# A minibinder against a TetR/AcrR family regulator from Conexibacter

Target sequence: MPDETQLFDAVARVMARQPGSSMQEIATAAGISRTTLHRAFGDRETLVETLTAHVLADCERAFDAAGIDHDDPQQAFDRLLDDALTLAKAYSLLFSEPHIHRVPRLVDEIAEQETRLARFFERGQRAGQFRPELPPQWLAYSVGAQLEAIWWAIEDGHVGARDAARLLRATILGGIAVRS

Starting binder, 64 residues: MKLSEEDEEQLDFMRRRGAEIVAAILSFAANFDDDSDDRDDARRLARIVYEHSQNRIRRFLERK

The binder laid two helices across a largely helical face of this transcriptional regulator. The first ran from the target's Pro19 and Phe95–Arg102 stretch, past Tyr141 and Glu148, to the region around Gly175. The second lay along target Leu167, Trp152 and Asp156 and ended near Gln18.

All structures here were predicted, and every effect came from comparing modelled interfaces rather than from measurement. Each mutant was made from the baseline, the best design up to that point.

## The face of the first helix

The first mutant was R17S+F28I. Binder Arg17 had touched target Phe95, hydrogen-bonded to Tyr141 and formed a salt bridge with Glu148, while binder Phe28 sat among Leu139, Ser142, Val143, Ile172 and Gly175. The interface was predicted to bind far worse, and the baseline stayed. Ser17 only grazed Phe95, and Ile28 only grazed Leu134. Both smaller side chains probably fell short of their partners, though their shares of the loss could not be separated.

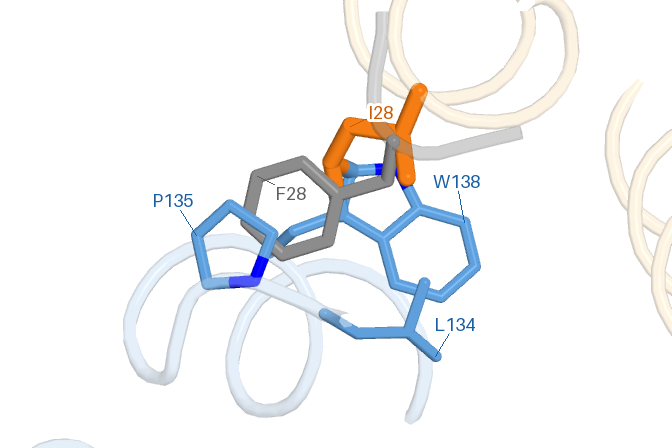
F28I near target Leu134, Pro135 and Trp138, with the old binder laid onto the new pose, the old side chain gray, the new one orange and target residues blue. In every panel, a dashed line is a polar contact in that particular model; the text follows the consensus of the predictions, so the two can differ.

F28W enlarged the ring in that same mostly nonpolar pocket. Its affinity was estimated to be lower than the baseline's, and it was dropped. Trp28 kept most of the old neighbors, added Gln146, Thr171 and Ile176, and hydrogen-bonded to the Thr171 backbone. However, binder Arg17 and Glu20 lost their hydrogen bonds to target Tyr141, so the larger ring may have shifted the helix.

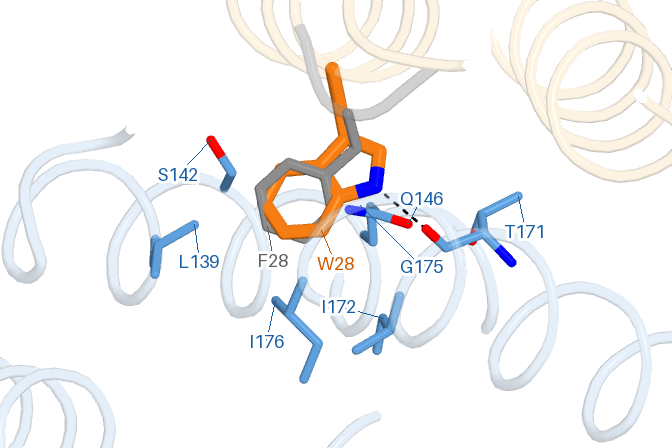
F28W among target Leu139, Ser142, Gln146, Thr171, Ile172, Gly175 and Ile176.

## Along the second helix

L45Y replaced a binder leucine that rested against target Leu167. The computed verdict was a loss, so leucine stayed. Tyr45 left Leu167 for Gln146 and Thr171, hydrogen-bonding to the Gln146 backbone. That bond perhaps could not repay the lost hydrophobic fit and the cost of burying a hydroxyl.

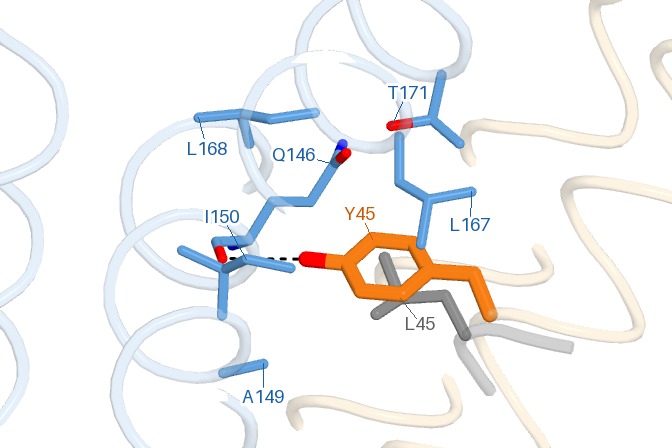
L45Y with target Gln146, Ala149, Ile150, Leu167, Leu168 and Thr171.

I48W changed a binder residue touching target Ala153 and His158. Against the baseline, it ranked higher for predicted binding and was carried forward. Trp48 kept both contacts, reached Val159 and hydrogen-bonded to His158. This loop edge apparently had room for a broad ring with a hydrogen-bond donor. Binder Arg17 and Glu20 again lost their bonds to Tyr141, which suggested that those bonds alone did not explain the F28W result.

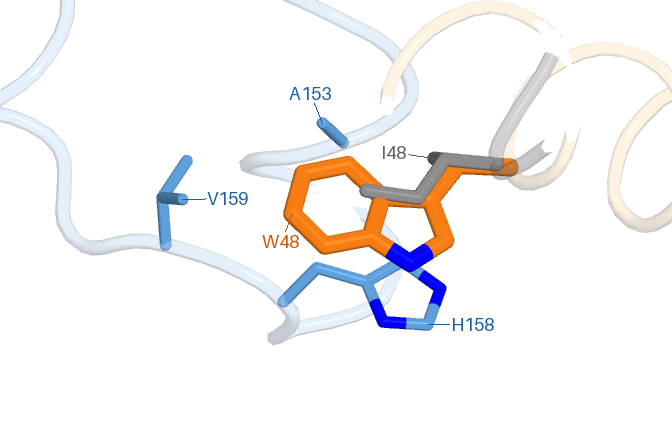
I48W beside target Ala153, His158 and Val159.

In V49Q+R56Y, binder Val49 had touched target Ala149 and Trp152, and binder Arg56 had touched Pro19 and Trp152. With both changes, the binder was expected to bind about as before, and neither was kept. Gln49 retained only Ala149, whereas Tyr56 kept its partners and added Ala16 and Arg17, with a hydrogen bond to the Ala16 backbone. The changes may have offset each other, or each mattered little.

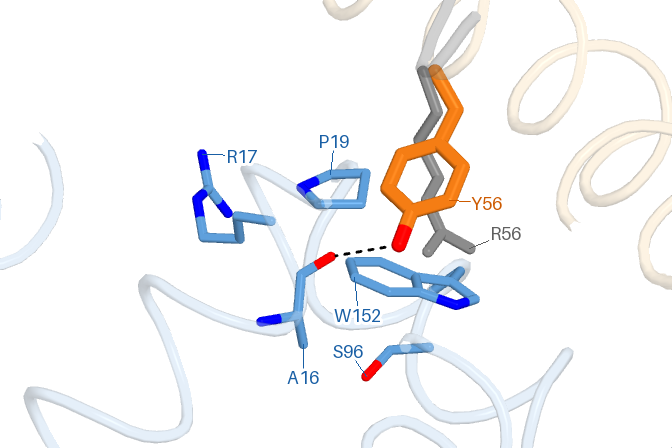
R56Y with target Ala16, Arg17, Pro19, Ser96 and Trp152.

D40N removed a charge from a binder residue with no lasting target contact. Its predicted effect was negligible, and the baseline stood. Asn40 also stayed clear of the target, which likely explained the indifference.

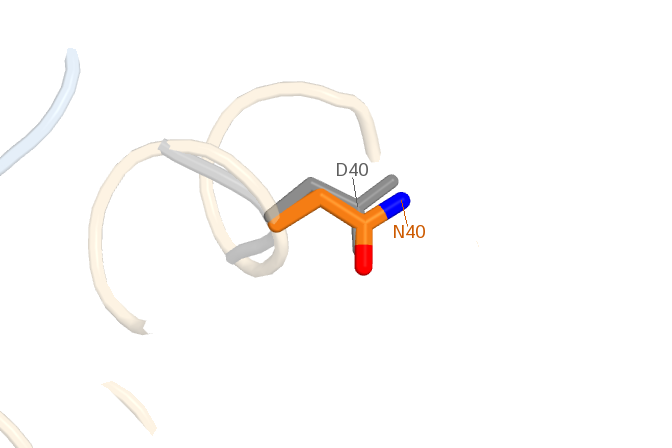
D40N, with no target residue close enough to draw.

## Polar contacts around Trp152

H52Y+R63S altered a pair of polar binder residues. His52 had lain against target Trp152 and hydrogen-bonded to Asp156; Arg63 had touched Gln18, bonded to the Pro19 backbone and formed a salt bridge with Glu25. The modelled interface bound far worse, and the pair was discarded. Tyr52 merely touched Asp156, and Ser63 made no stable contact. Losing the tether at the helix end was a plausible cause, but a poor tyrosine fit could also have contributed.

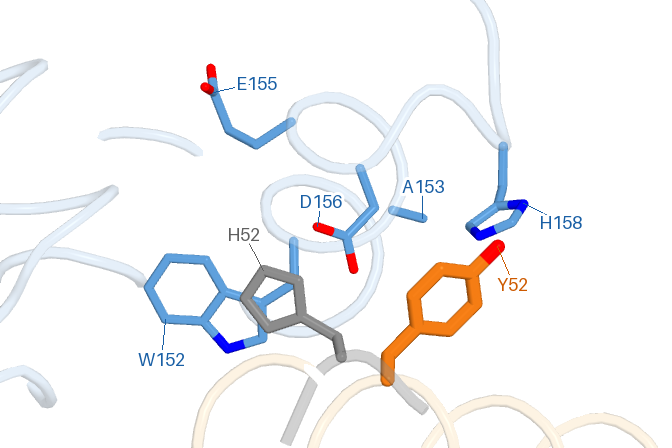
H52Y near target Trp152, Ala153, Glu155, Asp156 and His158.

R17Q neutralized the binder arginine that touched target Phe95 and paired with Glu148. Estimated affinity fell below the baseline's, so arginine remained. Gln17 hydrogen-bonded to Glu148 and the Phe95 backbone and touched Trp152. Neutral hydrogen bonds seemed an incomplete substitute for a positive charge beside the glutamate.

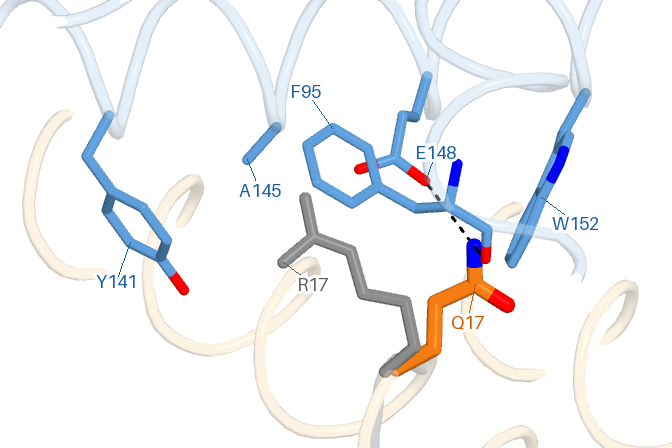
R17Q with target Phe95, Tyr141, Ala145, Glu148 and Trp152.

H52I put a nonpolar side chain where the binder's histidine met target Trp152 and Asp156. The computed verdict was neutral, and the change was not adopted. Ile52 lost the hydrogen bond but still touched both residues and added His158. Covering Trp152, which Tyr52 had not done, may have mattered more than bonding to Asp156.

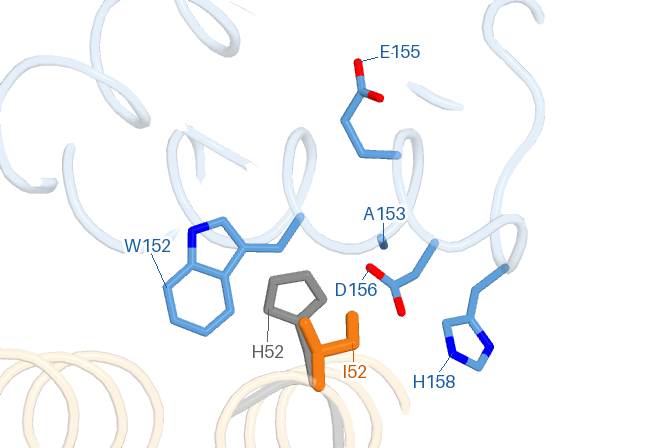
H52I near target Trp152, Ala153, Glu155, Asp156 and His158.

## The first helix and the connecting loop

E8Q+I21V combined a change at binder Glu8, which had no persistent contact, with one at Ile21, which touched target Ala145, Glu148 and Trp152. The mutant ranked above the baseline for predicted binding, and both changes were carried forward. Gln8 remained off the interface, and Val21 touched only Ala145. The contacts did not explain the gain. Relieved crowding or the removal of a negative charge might have helped, but neither change was tested alone.

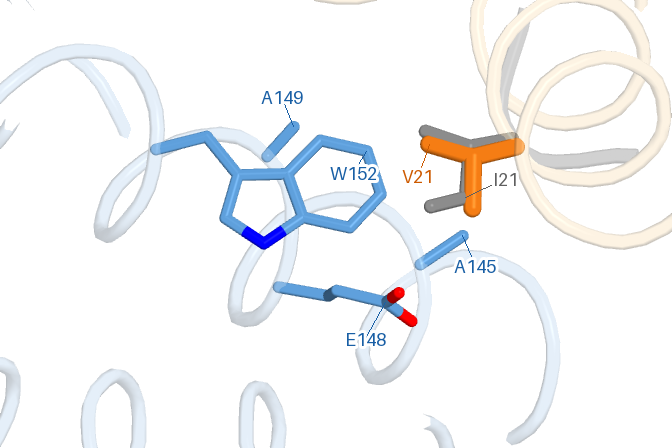
I21V facing target Ala145, Glu148, Ala149 and Trp152.

F32W enlarged a binder loop residue lying on target Thr171, Gly174 and Gly175. The binder was expected to hold the target more loosely, so Phe32 stayed. Trp32 traded Gly175 for Ala170 and hydrogen-bonded to the Gly174 backbone, while binder Phe28 lost contact with Trp138. Glycines expose a flat patch of backbone, which the smaller ring probably fitted better.

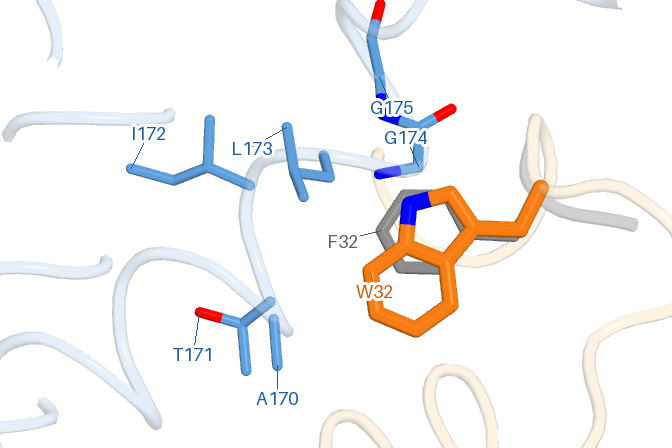
F32W over target Ala170, Thr171, Ile172, Leu173, Gly174 and Gly175.

In A24S+N31L, binder Ala24 had touched target Tyr141, and binder Asn31 had touched Leu134 and made a backbone hydrogen bond with Arg131. The predicted effect was unfavorable, and the pair was set aside. Ser24 only brushed Ser142, Ala145 and Gln146. Leu31 touched Gly174 instead of the old partners, and binder Phe32 lost Gly175, suggesting a disturbed fit at the turn.

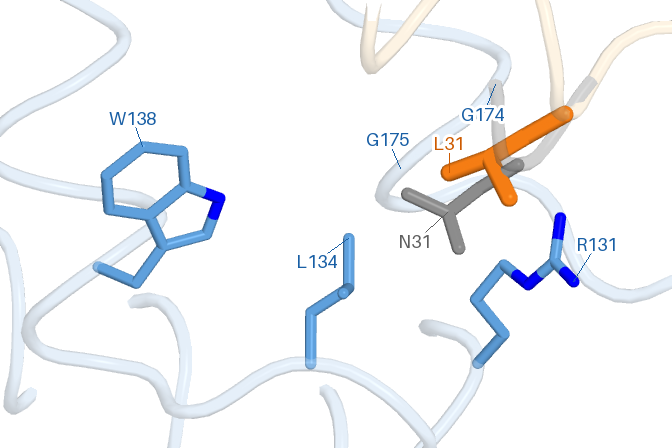
N31L with target Arg131, Leu134, Trp138, Gly174 and Gly175.

## Facing Pro19, Tyr141 and Thr171

R56K kept the charge of the binder residue spanning target Pro19 and Trp152. The interface was predicted to bind much the same, and the baseline held. Lys56 gave up Trp152 but kept Pro19, touched target Arg17 and hydrogen-bonded to the Ala16 backbone, apparently an even trade.

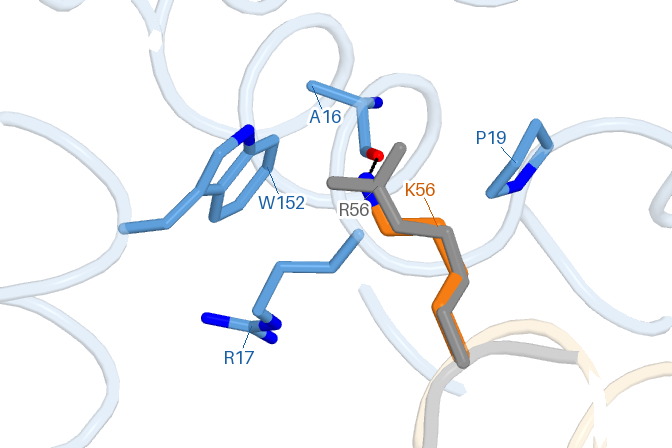
R56K with target Ala16, Arg17, Pro19 and Trp152.

A24T added bulk to the binder alanine against target Tyr141. Its estimated affinity was close to the baseline's, and it was not kept. Thr24 touched Trp138, Tyr141, Ser142 and Ala145, but the wider contact may only have balanced threonine's weaker preference for helices.

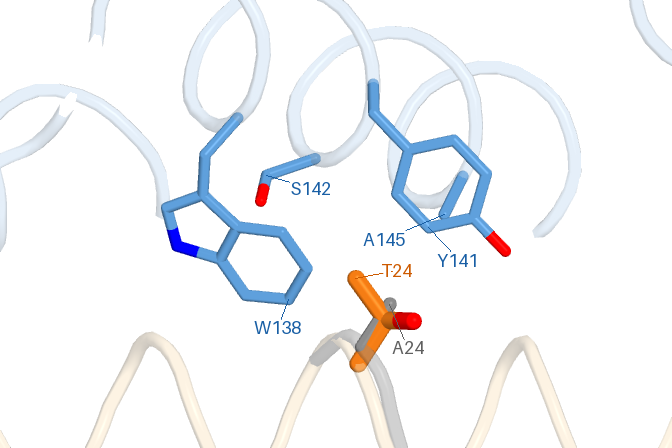
A24T against target Trp138, Tyr141, Ser142 and Ala145.

A24S alone added a hydroxyl at the same Tyr141 contact. The computed verdict was neutral, and alanine stayed. Ser24 lightly brushed target Tyr141, Ser142 and Ala145, so the site seemed to tolerate various small residues. This pointed to N31L as the likely source of the earlier pair's loss.

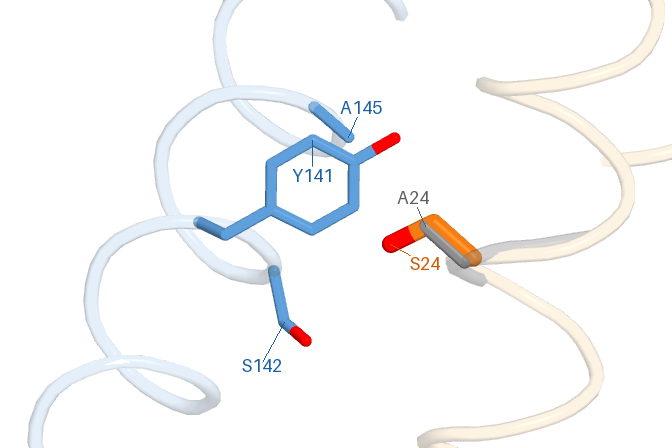
A24S near target Tyr141, Ser142 and Ala145.

R56V shortened the binder side chain between target Pro19 and Trp152. It ranked below the baseline for predicted binding and was dropped. Val56 touched only Pro19. Unlike lysine or tyrosine, it made no bond to the Ala16 backbone to replace what arginine had offered, so it was probably too short.

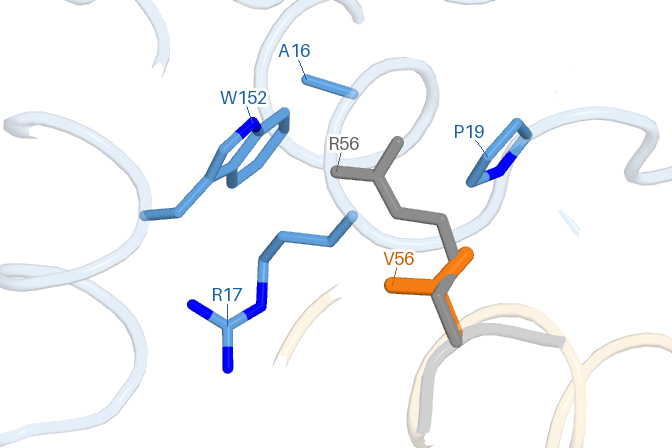
R56V with target Ala16, Arg17, Pro19 and Trp152.

A24S+R56K joined the changes at the binder's contacts with target Tyr141 and with Pro19 and Trp152. The binder was expected to bind about as before, leaving the baseline in place. Ser24 touched Tyr141, while Lys56 touched Pro19 and bonded to the Ala16 backbone. The changes appeared as harmless together as apart.

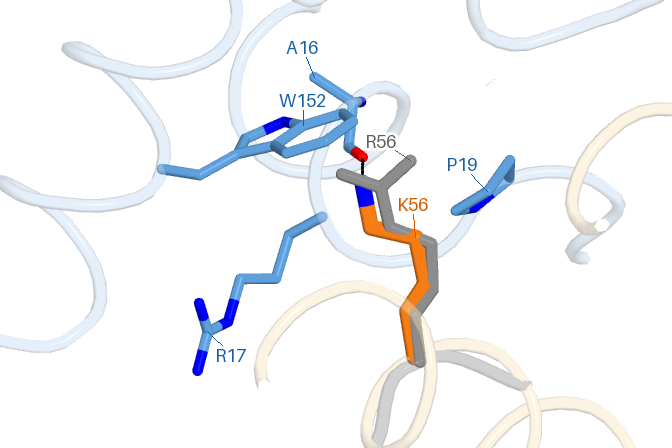
R56K in the double mutant, near target Ala16, Arg17, Pro19 and Trp152.

A42T enlarged a binder alanine that just grazed target Thr171. Its predicted effect was essentially null, and it was not adopted. Thr42 met Thr171 more fully and binder Ile25 gained Ala145 and Gln146, but binder Arg17 lost close packing with Glu148. These shifts may have cancelled.

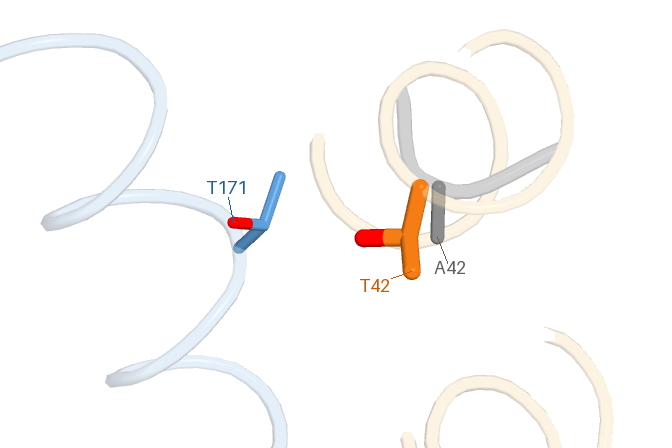
A42T beside target Thr171.

## What the target wants from a binder

The best design carried E8Q+I21V+I48W. It was predicted to bind better than the starting binder, with a confidently modelled interface.

Final sequence: MKLSEEDQEQLDFMRRRGAEVVAAILSFAANFDDDSDDRDDARRLARWVYEHSQNRIRRFLERK

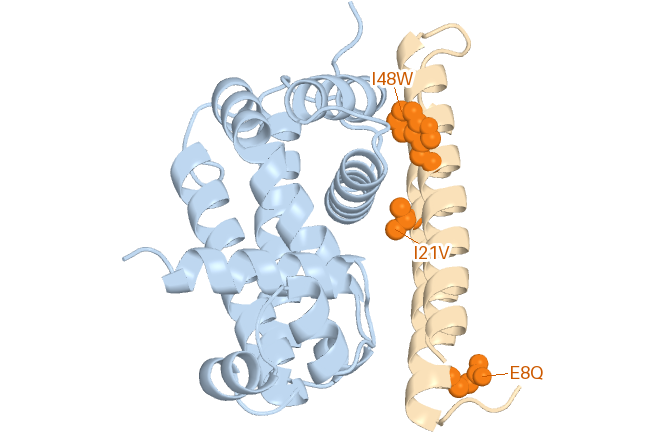
The final complex, with the target pale blue, the binder pale orange and side chains that differ from the start as orange spheres.

The predictions favored phenylalanine at binder position 28, in the pocket by target Leu139 and Ile172, and at 32, over Gly174 and Gly175. They favored leucine over tyrosine at 45, and tryptophan at 48 against target His158 and Val159. Binder Val21 with Gln8 was preferred as a pair. Binder Glu9, Gln10 and Phe13 covered the target's Phe95–Arg102 stretch but were never varied.

Among polar binder residues, the models favored Arg17 opposite target Glu148, a long side chain at 56 near Pro19, and probably Asn31 and Arg63. Position 52 accepted histidine or isoleucine against Trp152, position 24 accepted small residues, and the changes at 40 and 42 mattered little.

The changes to avoid, by these predictions, were tryptophan at 28 or 32, tyrosine at 45, glutamine at 17 and valine at 56, along with the pairs R17S+F28I and H52Y+R63S. A new hydrogen bond often failed to help when it came at the cost of an existing fit.